Biochemist: The target is the ribonuclease VapC from a Dehalococcoidia bacterium. Its sequence is: MKYLLDTVTLSDPFAPRPNEGVAAWVASQPDDLLCTSVICLGEIRRGLAALGPGSKRSRIERWLADATAGLLEMPILPLTIEVAERWGSMIGLLERTGRRPQLIDSLIAATALVHGLTVVTRNTRDFESCGVVTLNPWT

The starting minibinder, of 81 residues, is: MRRRRRRRRRRRRRRRGRFFRKIRWYISMLKIAVENPGIRPVIKALKEILRNNSGDDPEEAEELLRELDELEAEIEERERQ

Computed backbone of the complex, before any changes:
Amino acid sequence: MKYLLDTVTLSDPFAPRPNEGVAAWVASQPDDLLCTSVICLGEIRRGLAALGPGSKRSRIERWLADATAGLLEMPILPLTIEVAERWGSMIGLLERTGRRPQLIDSLIAATALVHGLTVVTRNTRDFESCGVVTLNPWT
Amino acid sequence: MRRRRRRRRRRRRRRRGRFFRKIRWYISMLKIAVENPGIRPVIKALKEILRNNSGDDPEEAEELLRELDELEAEIEERERQ
Repeated sequence: MKYLLDTVTLSDPFAPRPNEGVAAWVASQPDDLLCTSVICLGEIRRGLAALGPGSKRSRIERWLADATAGLLEMPILPLTIEVAERWGSMIGLLERTGRRPQLIDSLIAATALVHGLTVVTRNTRDFESCGVVTLNPWT
Repeated sequence: MRRRRRRRRRRRRRRRGRFFRKIRWYISMLKIAVENPGIRPVIKALKEILRNNSGDDPEEAEELLRELDELEAEIEERERQ
């Protein structure tokens, strides 16, 4: 594993304007280099609350069910004790300097740091204070 | 007897899946957005990648190309309504 996909990268194929460069980048990677976080699945689930009943919501729900049943062949990394401890240390240090990253991004960053991964994201600025290496496949 | 055939099928899927697994995964997500004609450029890009990288498993590449063709046809049909 080398790359941890954030929520925006993971869900780009069903975004309003999917990006062909992101698709090409993902398709160019060896399959065993990609993973995501359980947090990203939670964010996709959270986004369902904004959708009314309909076929798109049902298709996302089915996709999430497949993911939680282990039918996605991409590793989905958990929030372990080690990740939580790394996260706490990172946030404590950043708070001493007045920096306040978003909670979700900081959990993703802590996961990446524990596993030595690059975070693949559109929003590299959101991760700058977390000390994680980022890559933006939109560029 | 049938156990040998099942084991061989599992091995073959793992070897084939090293390249095509993420494309199948990507197609599954595009199907979520079938009502959005904005996915067409992504479908085109995936088709070109499949054509250029059919590699060791042209049969699977052709299967995925057919799935992408079907997805395009569904988008066109929905646009007519």

Where does it sit?

Structural biologist: Its first helix lies across a hydrophobic patch that includes target Pro13, Phe14 and Trp63, bordered by the charged Asp31, Asp32, Arg59 and Glu73. All structures and outcomes here are computed predictions, not measurements.

Biochemist: Call the best design so far the parent sequence. Does the mutation K22N improve on it?

Structural biologist: Yes, predicted binding improves, so K22N is carried forward. Binder Lys22 forms a salt bridge with target Asp31. Asn22 gives that up, hydrogen-bonds to the backbone of target Val26 and Gln29, and touches Leu34. A short amide may fit this stretch of backbone better.

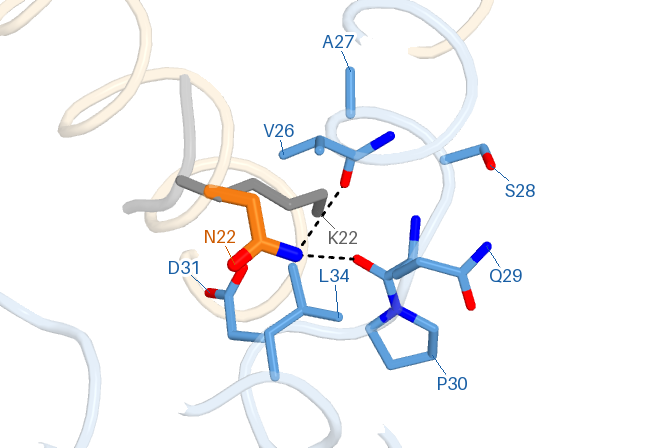
K22N beside target Val26, Gln29, Asp31 and Leu34, with the old side chain gray, the new one orange and target residues blue. Each close-up shows one of several predicted models, with close polar atoms joined by dashes; the description keeps to bonds found in a majority of the models.

Biochemist: Suppose R18L is introduced. What happens to binding?

Structural biologist: Little change is predicted, and the parent sequence stays. Binder Leu18 trades arginine's salt bridge with target Asp32 for a backbone hydrogen bond to Asp31, so that bridge seems dispensable.

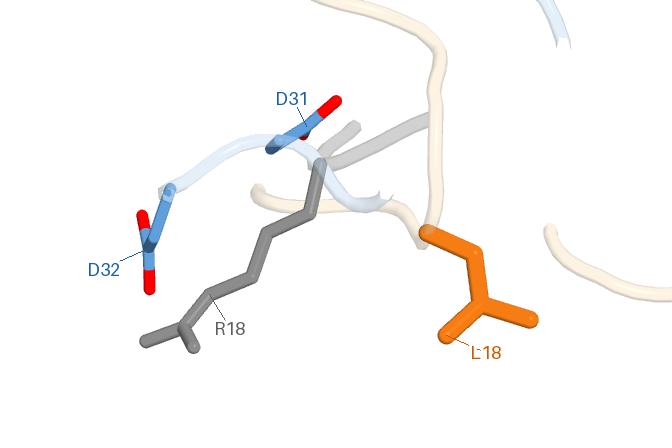
R18L with target Asp31 and Asp32.

Biochemist: True or false: the G17Y variant binds less tightly.

Structural biologist: False; modelled binding is roughly equal, and it isn't kept. Neither residue makes a lasting target contact from this binder loop.

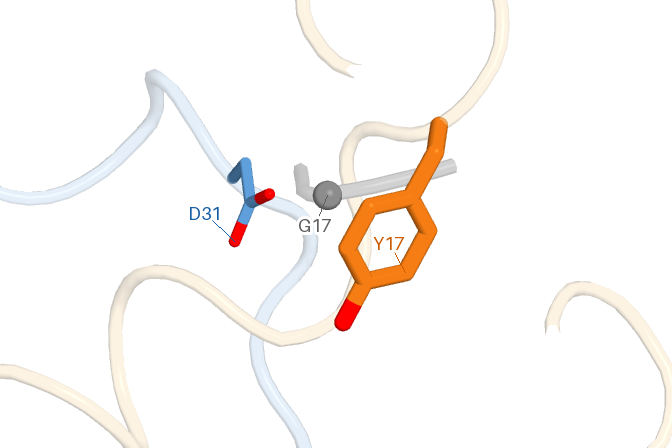
G17Y with target Asp31.

Biochemist: What happens if we go with Y26V?

Structural biologist: Predicted binding improves, and Y26V joins the parent sequence. In the binder's first helix, tyrosine lies against target Pro13, Ala23 and Val26; valine drops the Ala23 contact. Binder Trp25 now meets target Trp63, so the smaller side chain may let the helix settle better.

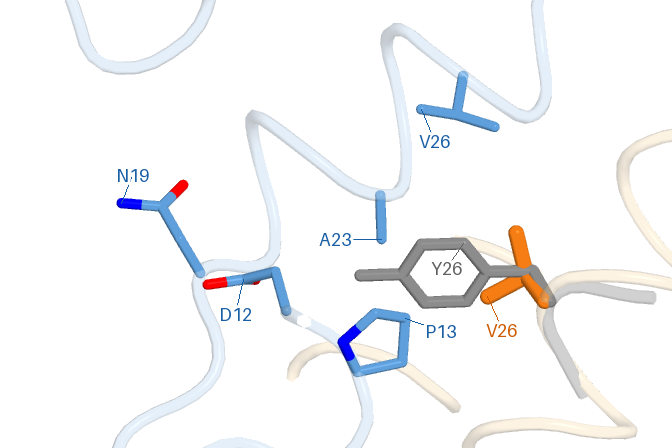
Y26V with target Pro13, Ala23 and Val26.

Biochemist: Summarise the consequence of K31R.

Structural biologist: Unaltered binding, as computed, so lysine stays. Binder Lys31 hydrogen-bonds to target Arg59 through its backbone, whereas Arg31 only grazes it. Neither side chain appears to contribute much.

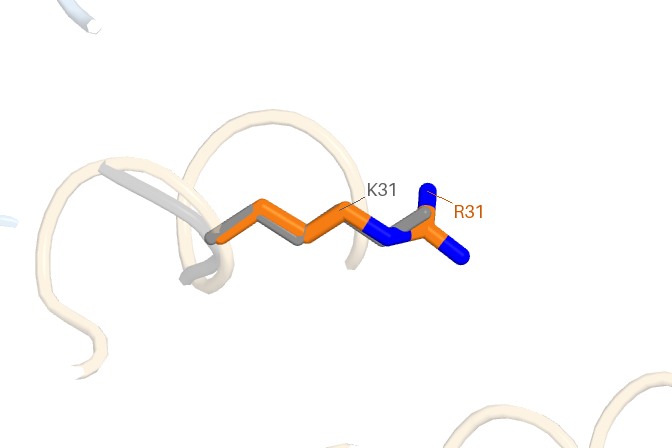
K31R, with no target residue near enough to draw.

Biochemist: With M29Q, would the binder hold on more firmly?

Structural biologist: No, about as firmly in the prediction, so the parent sequence is unchanged. Like methionine, binder Gln29 rests against target Pro13, Phe14 and Trp63. Its hydrogen bond to the backbone of target Leu10 may offset the cost of putting a polar group there.

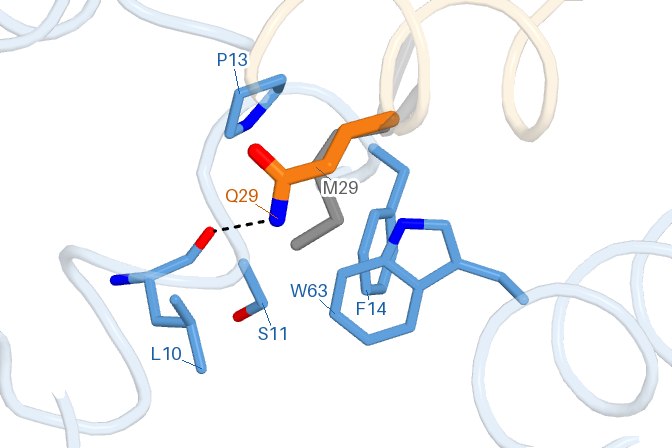
M29Q with target Leu10, Pro13, Phe14 and Trp63.

Biochemist: Does M29F bind better than the parent sequence?

Structural biologist: No, predicted binding declines sharply, and it is dropped. Binder Phe29 touches the same target residues as methionine, so the contacts don't explain the loss. Perhaps a rigid ring fits poorly where flexible chains can adapt.

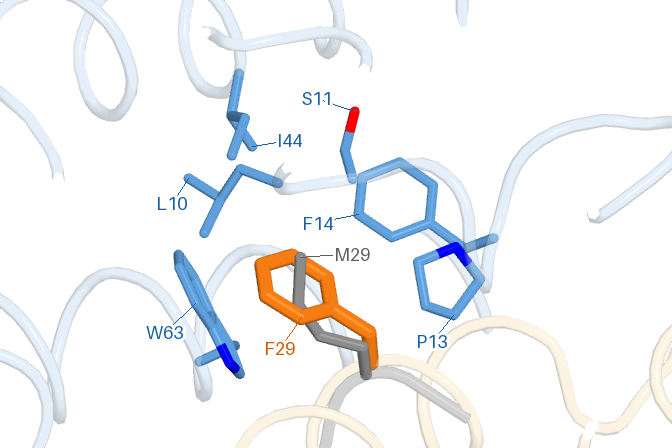
M29F with target Leu10, Pro13, Phe14 and Trp63.

Biochemist: Suppose we introduce R16M. What then?

Structural biologist: Little change is expected, so arginine stays. This binder loop position has no stable contact with the target in either form.

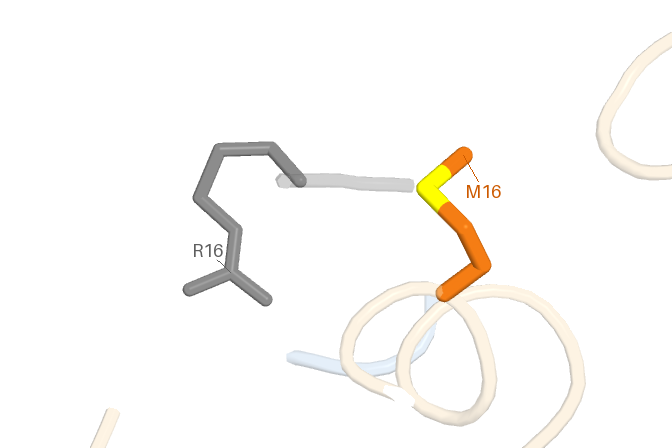
R16M, with the old binder overlaid on the new pose and no target residue near enough to draw.

Biochemist: True or false: R18P/I39L binds less tightly.

Structural biologist: True, as modelled, so neither is kept. Binder Pro18, lacking an amide hydrogen, loses the backbone bond to target Asp31 and touches Pro30 instead. Binder Leu39, like isoleucine, only brushes target Pro13 and Pro18. The lost bond may matter, but either mutation could be responsible.

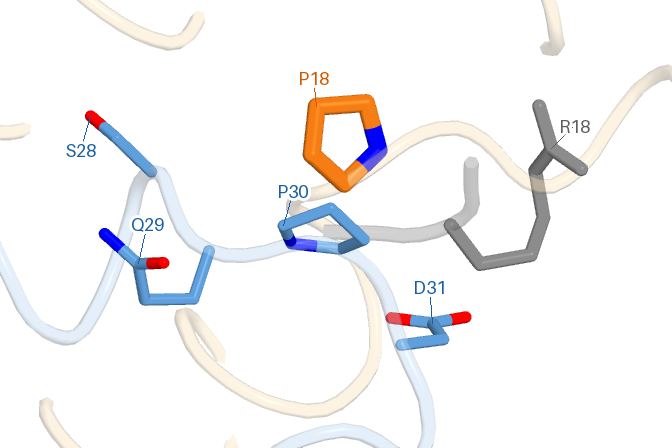
R18P with target Pro30 and Asp31.

Biochemist: What happens with I39E?

Structural biologist: Predicted binding gets much weaker, so isoleucine stays. Glu39, in the binder's second helix, presses against target Pro18, plausibly an unfavorable nonpolar setting for a charge. The hydrogen bond from binder Ser28 to target Trp63 also disappears.

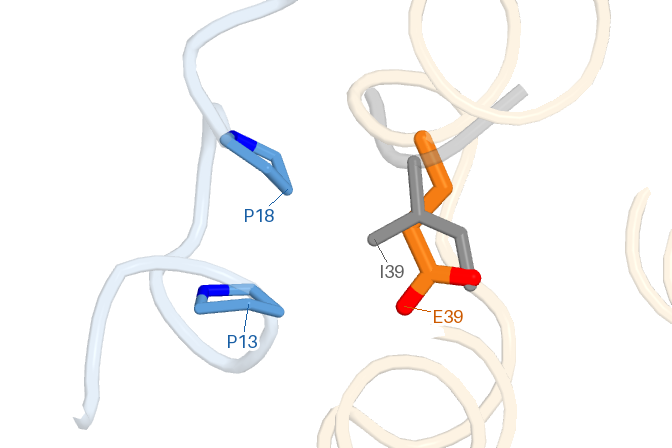
I39E with target Pro13 and Pro18.

Biochemist: Sum up the effect of F19M/N36L.

Structural biologist: Greatly reduced binding is predicted, and both are dropped. Binder Met19 exchanges contact with target Ser28 for a backbone hydrogen bond to Asp31. Binder Leu36 cannot make asparagine's hydrogen bonds to the backbone of target Ala15 and Pro16. That is a likely cost, though this variant doesn't isolate it.

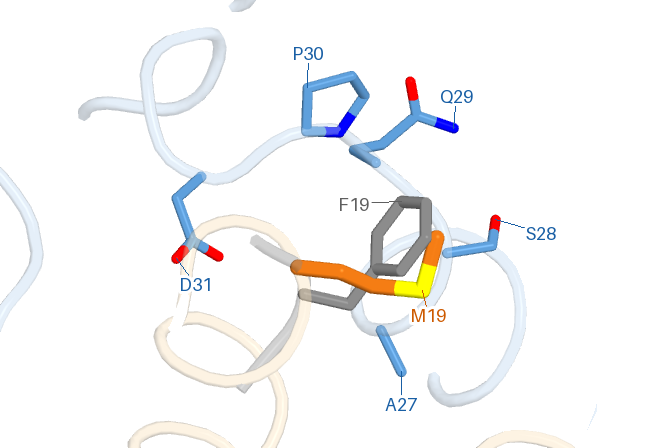
F19M with target Ser28 and Asp31.

Biochemist: Would L30F give a firmer hold?

Structural biologist: No, a far weaker predicted hold, so leucine stays. Binder Leu30 sits against target Pro13. The variant cannot be placed reliably on the target, so crowding by the larger ring is only a guess.

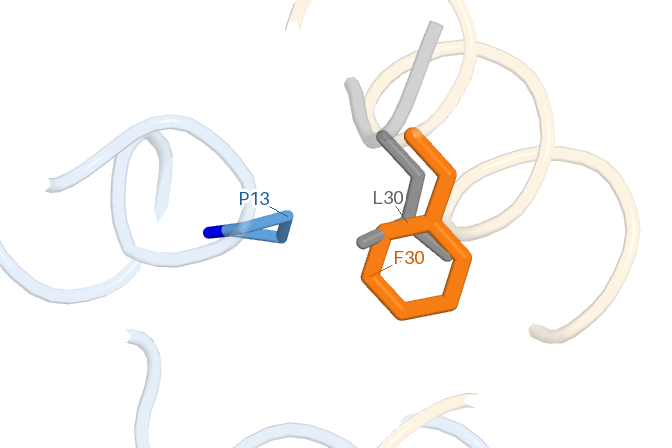
L30F with target Pro13.

Biochemist: Does F19G/M29Q improve on the parent sequence?

Structural biologist: Yes, predicted binding improves, and both are carried forward. Binder Gln29 again bonds to the backbone of target Leu10. Binder Gly19 gives up phenylalanine's contact with target Ser28 and bonds through its backbone to Asp31, while binder Arg21 gains a salt bridge with target Asp32. M29Q alone is neutral, so the gain probably comes from F19G or the combination. Glycine may free the loop to approach these acidic residues.

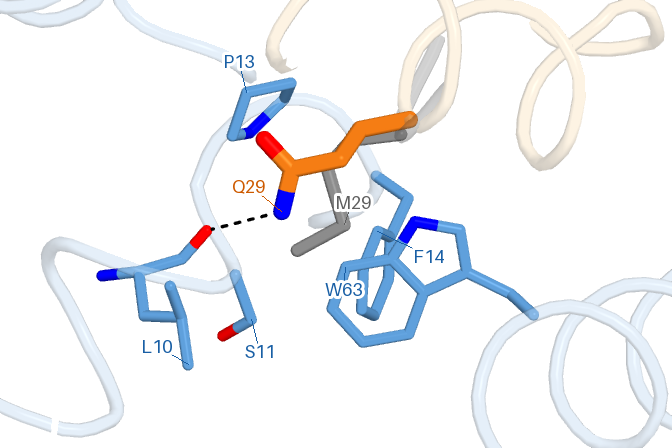
M29Q with target Leu10, Pro13, Phe14 and Trp63.

Biochemist: Suppose R21N is introduced. How does binding respond?

Structural biologist: Hardly at all in the prediction, so arginine stays. Binder Asn21 loses the salt bridges to target Asp32 and Glu73 but still hydrogen-bonds to Asp31, suggesting that the charge is not essential.

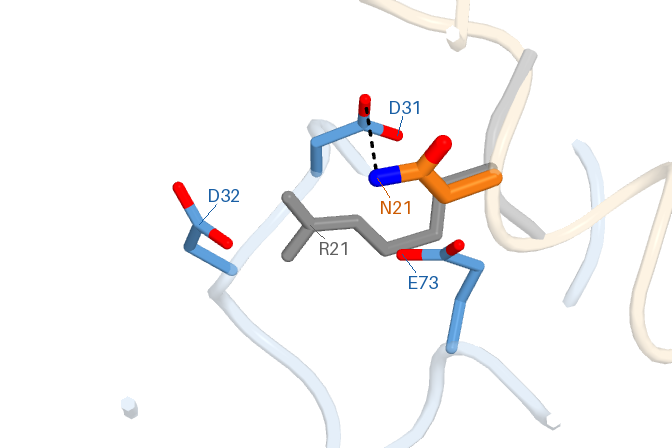
R21N with target Asp31, Asp32 and Glu73.

Biochemist: True or false: A33M binds less tightly.

Structural biologist: False; computed binding is about equal, and alanine stays. Binder Met33 keeps the contact with target Phe14 and reaches Lys56, while binder Ile32 loses its own contact with that lysine. The changes may cancel.

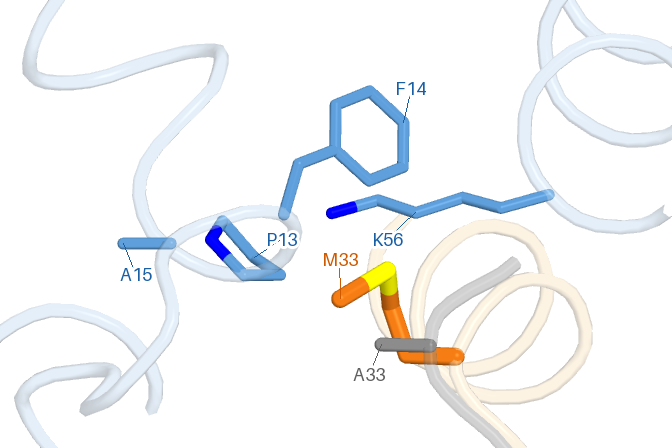
A33M with target Phe14 and Lys56.

Biochemist: What if we go with V42K?

Structural biologist: Predicted binding gets far weaker, so it is dropped. Binder Val42 lies against target Glu20 and Ala23. Lysine gains a salt bridge with target Asp12 and a bond to the Asn19 backbone, so the contacts alone don't explain the result. Fitting in a long, charged chain may cost more than those bonds repay.

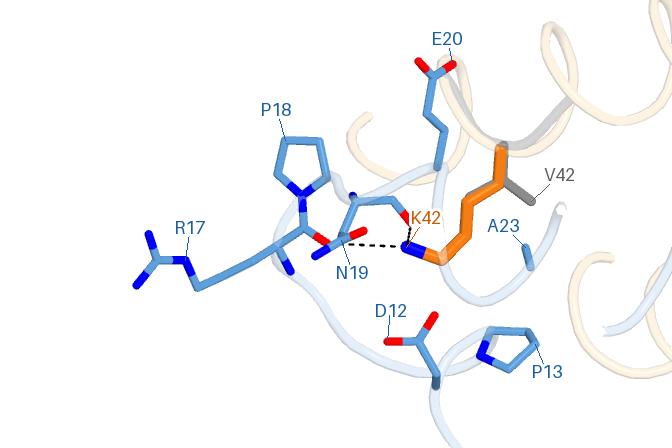
V42K with target Asp12, Asn19, Glu20 and Ala23.

Biochemist: Summarise what L46R/R78N does.

Structural biologist: Much reduced binding is predicted, and neither is kept. In the parent sequence, binder Leu46 skims target Ala23 and Ala27, and binder Arg78 lies near the like-charged target Arg59. The variant's placement is too uncertain to say which mutation hurts, or why.

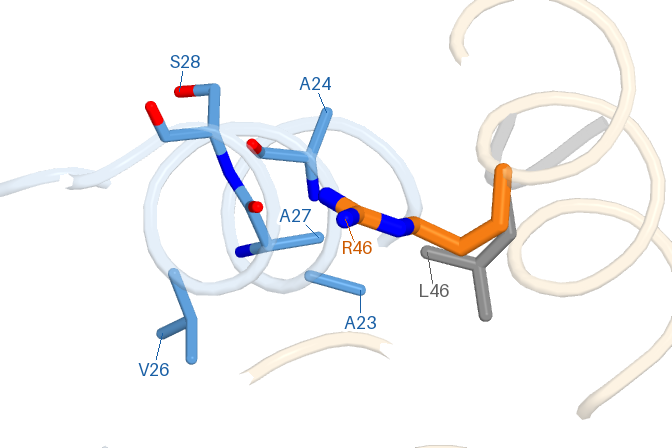
L46R overlaid on the earlier design's pose, with target Ala23 and Ala27.

Biochemist: Would G17K/V26F hold the target more firmly?

Structural biologist: No, far less firmly as modelled, so the parent sequence stands. Binder Lys17 only grazes target Pro30. Binder Phe26 reaches target Ala23, as tyrosine does, and the backbone bond from binder Phe20 to target Asp31 is lost. That fits a dislike of bulky rings at binder position 26, although G17K may contribute.

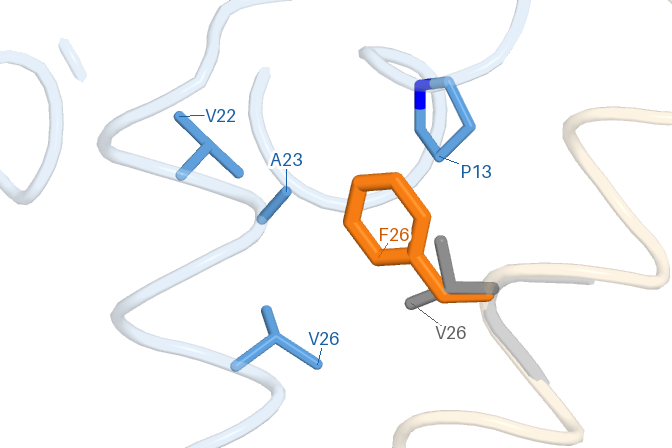
V26F with target Pro13, Ala23 and Val26.

Biochemist: Does R21Q/A33K bind better than the parent sequence?

Structural biologist: No, predicted binding declines, and both are dropped. Binder Gln21 loses the salt bridges to target Asp32 and Glu73. Binder Lys33 bonds to the backbone of target Phe14 but approaches the positive Lys56. Since R21N and A33M are each tolerated, repulsion is a plausible cause, though unproven.

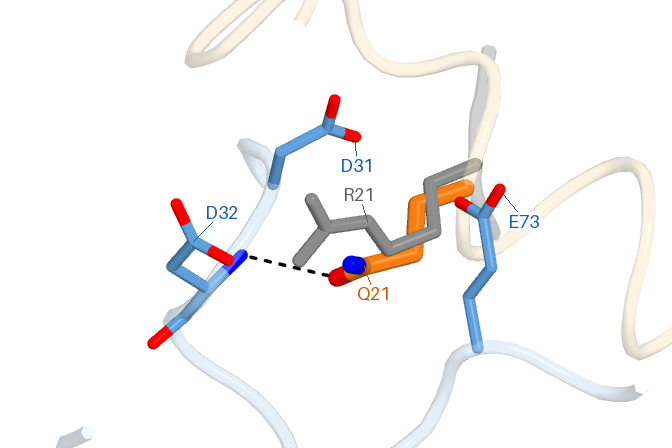
R21Q with target Asp31, Asp32 and Glu73.

Biochemist: Which design comes out best overall?

Structural biologist: K22N/Y26V/F19G/M29Q, predicted to bind far better than the start, with a confidently modelled interface. Its sequence is: MRRRRRRRRRRRRRRRGRGFRNIRWVISQLKIAVENPGIRPVIKALKEILRNNSGDDPEEAEELLRELDELEAEIEERERQ

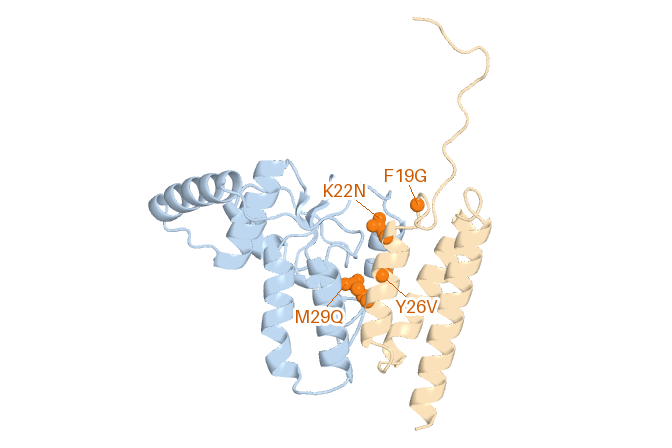
The final complex, with the target pale blue, the binder pale orange and side chains that differ from the start as orange spheres.

Biochemist: So what does this target want from a binder?

Structural biologist: The predictions favor a helix that covers the hydrophobic patch. Binder Trp25 and Ile32 both meet target Trp63, though neither is varied here. Between them, position 29 suits a flexible methionine or glutamine, and position 26 a compact valine.

Polar contacts secure the ends. Binder Asn22 and Asn36 bond to the target's backbone, and the binder's backbone from Gly19 to Arg21 engages target Asp31.

The predictions disfavor aromatic rings at binder positions 26, 29 and 30, glutamate at 39 and lysine at 42, where isoleucine and valine fare much better. Less certainly, they argue against losing Asn36 or placing a positive charge beside target Lys56. Overall, they favor good fit and backbone hydrogen bonds over additional salt bridges.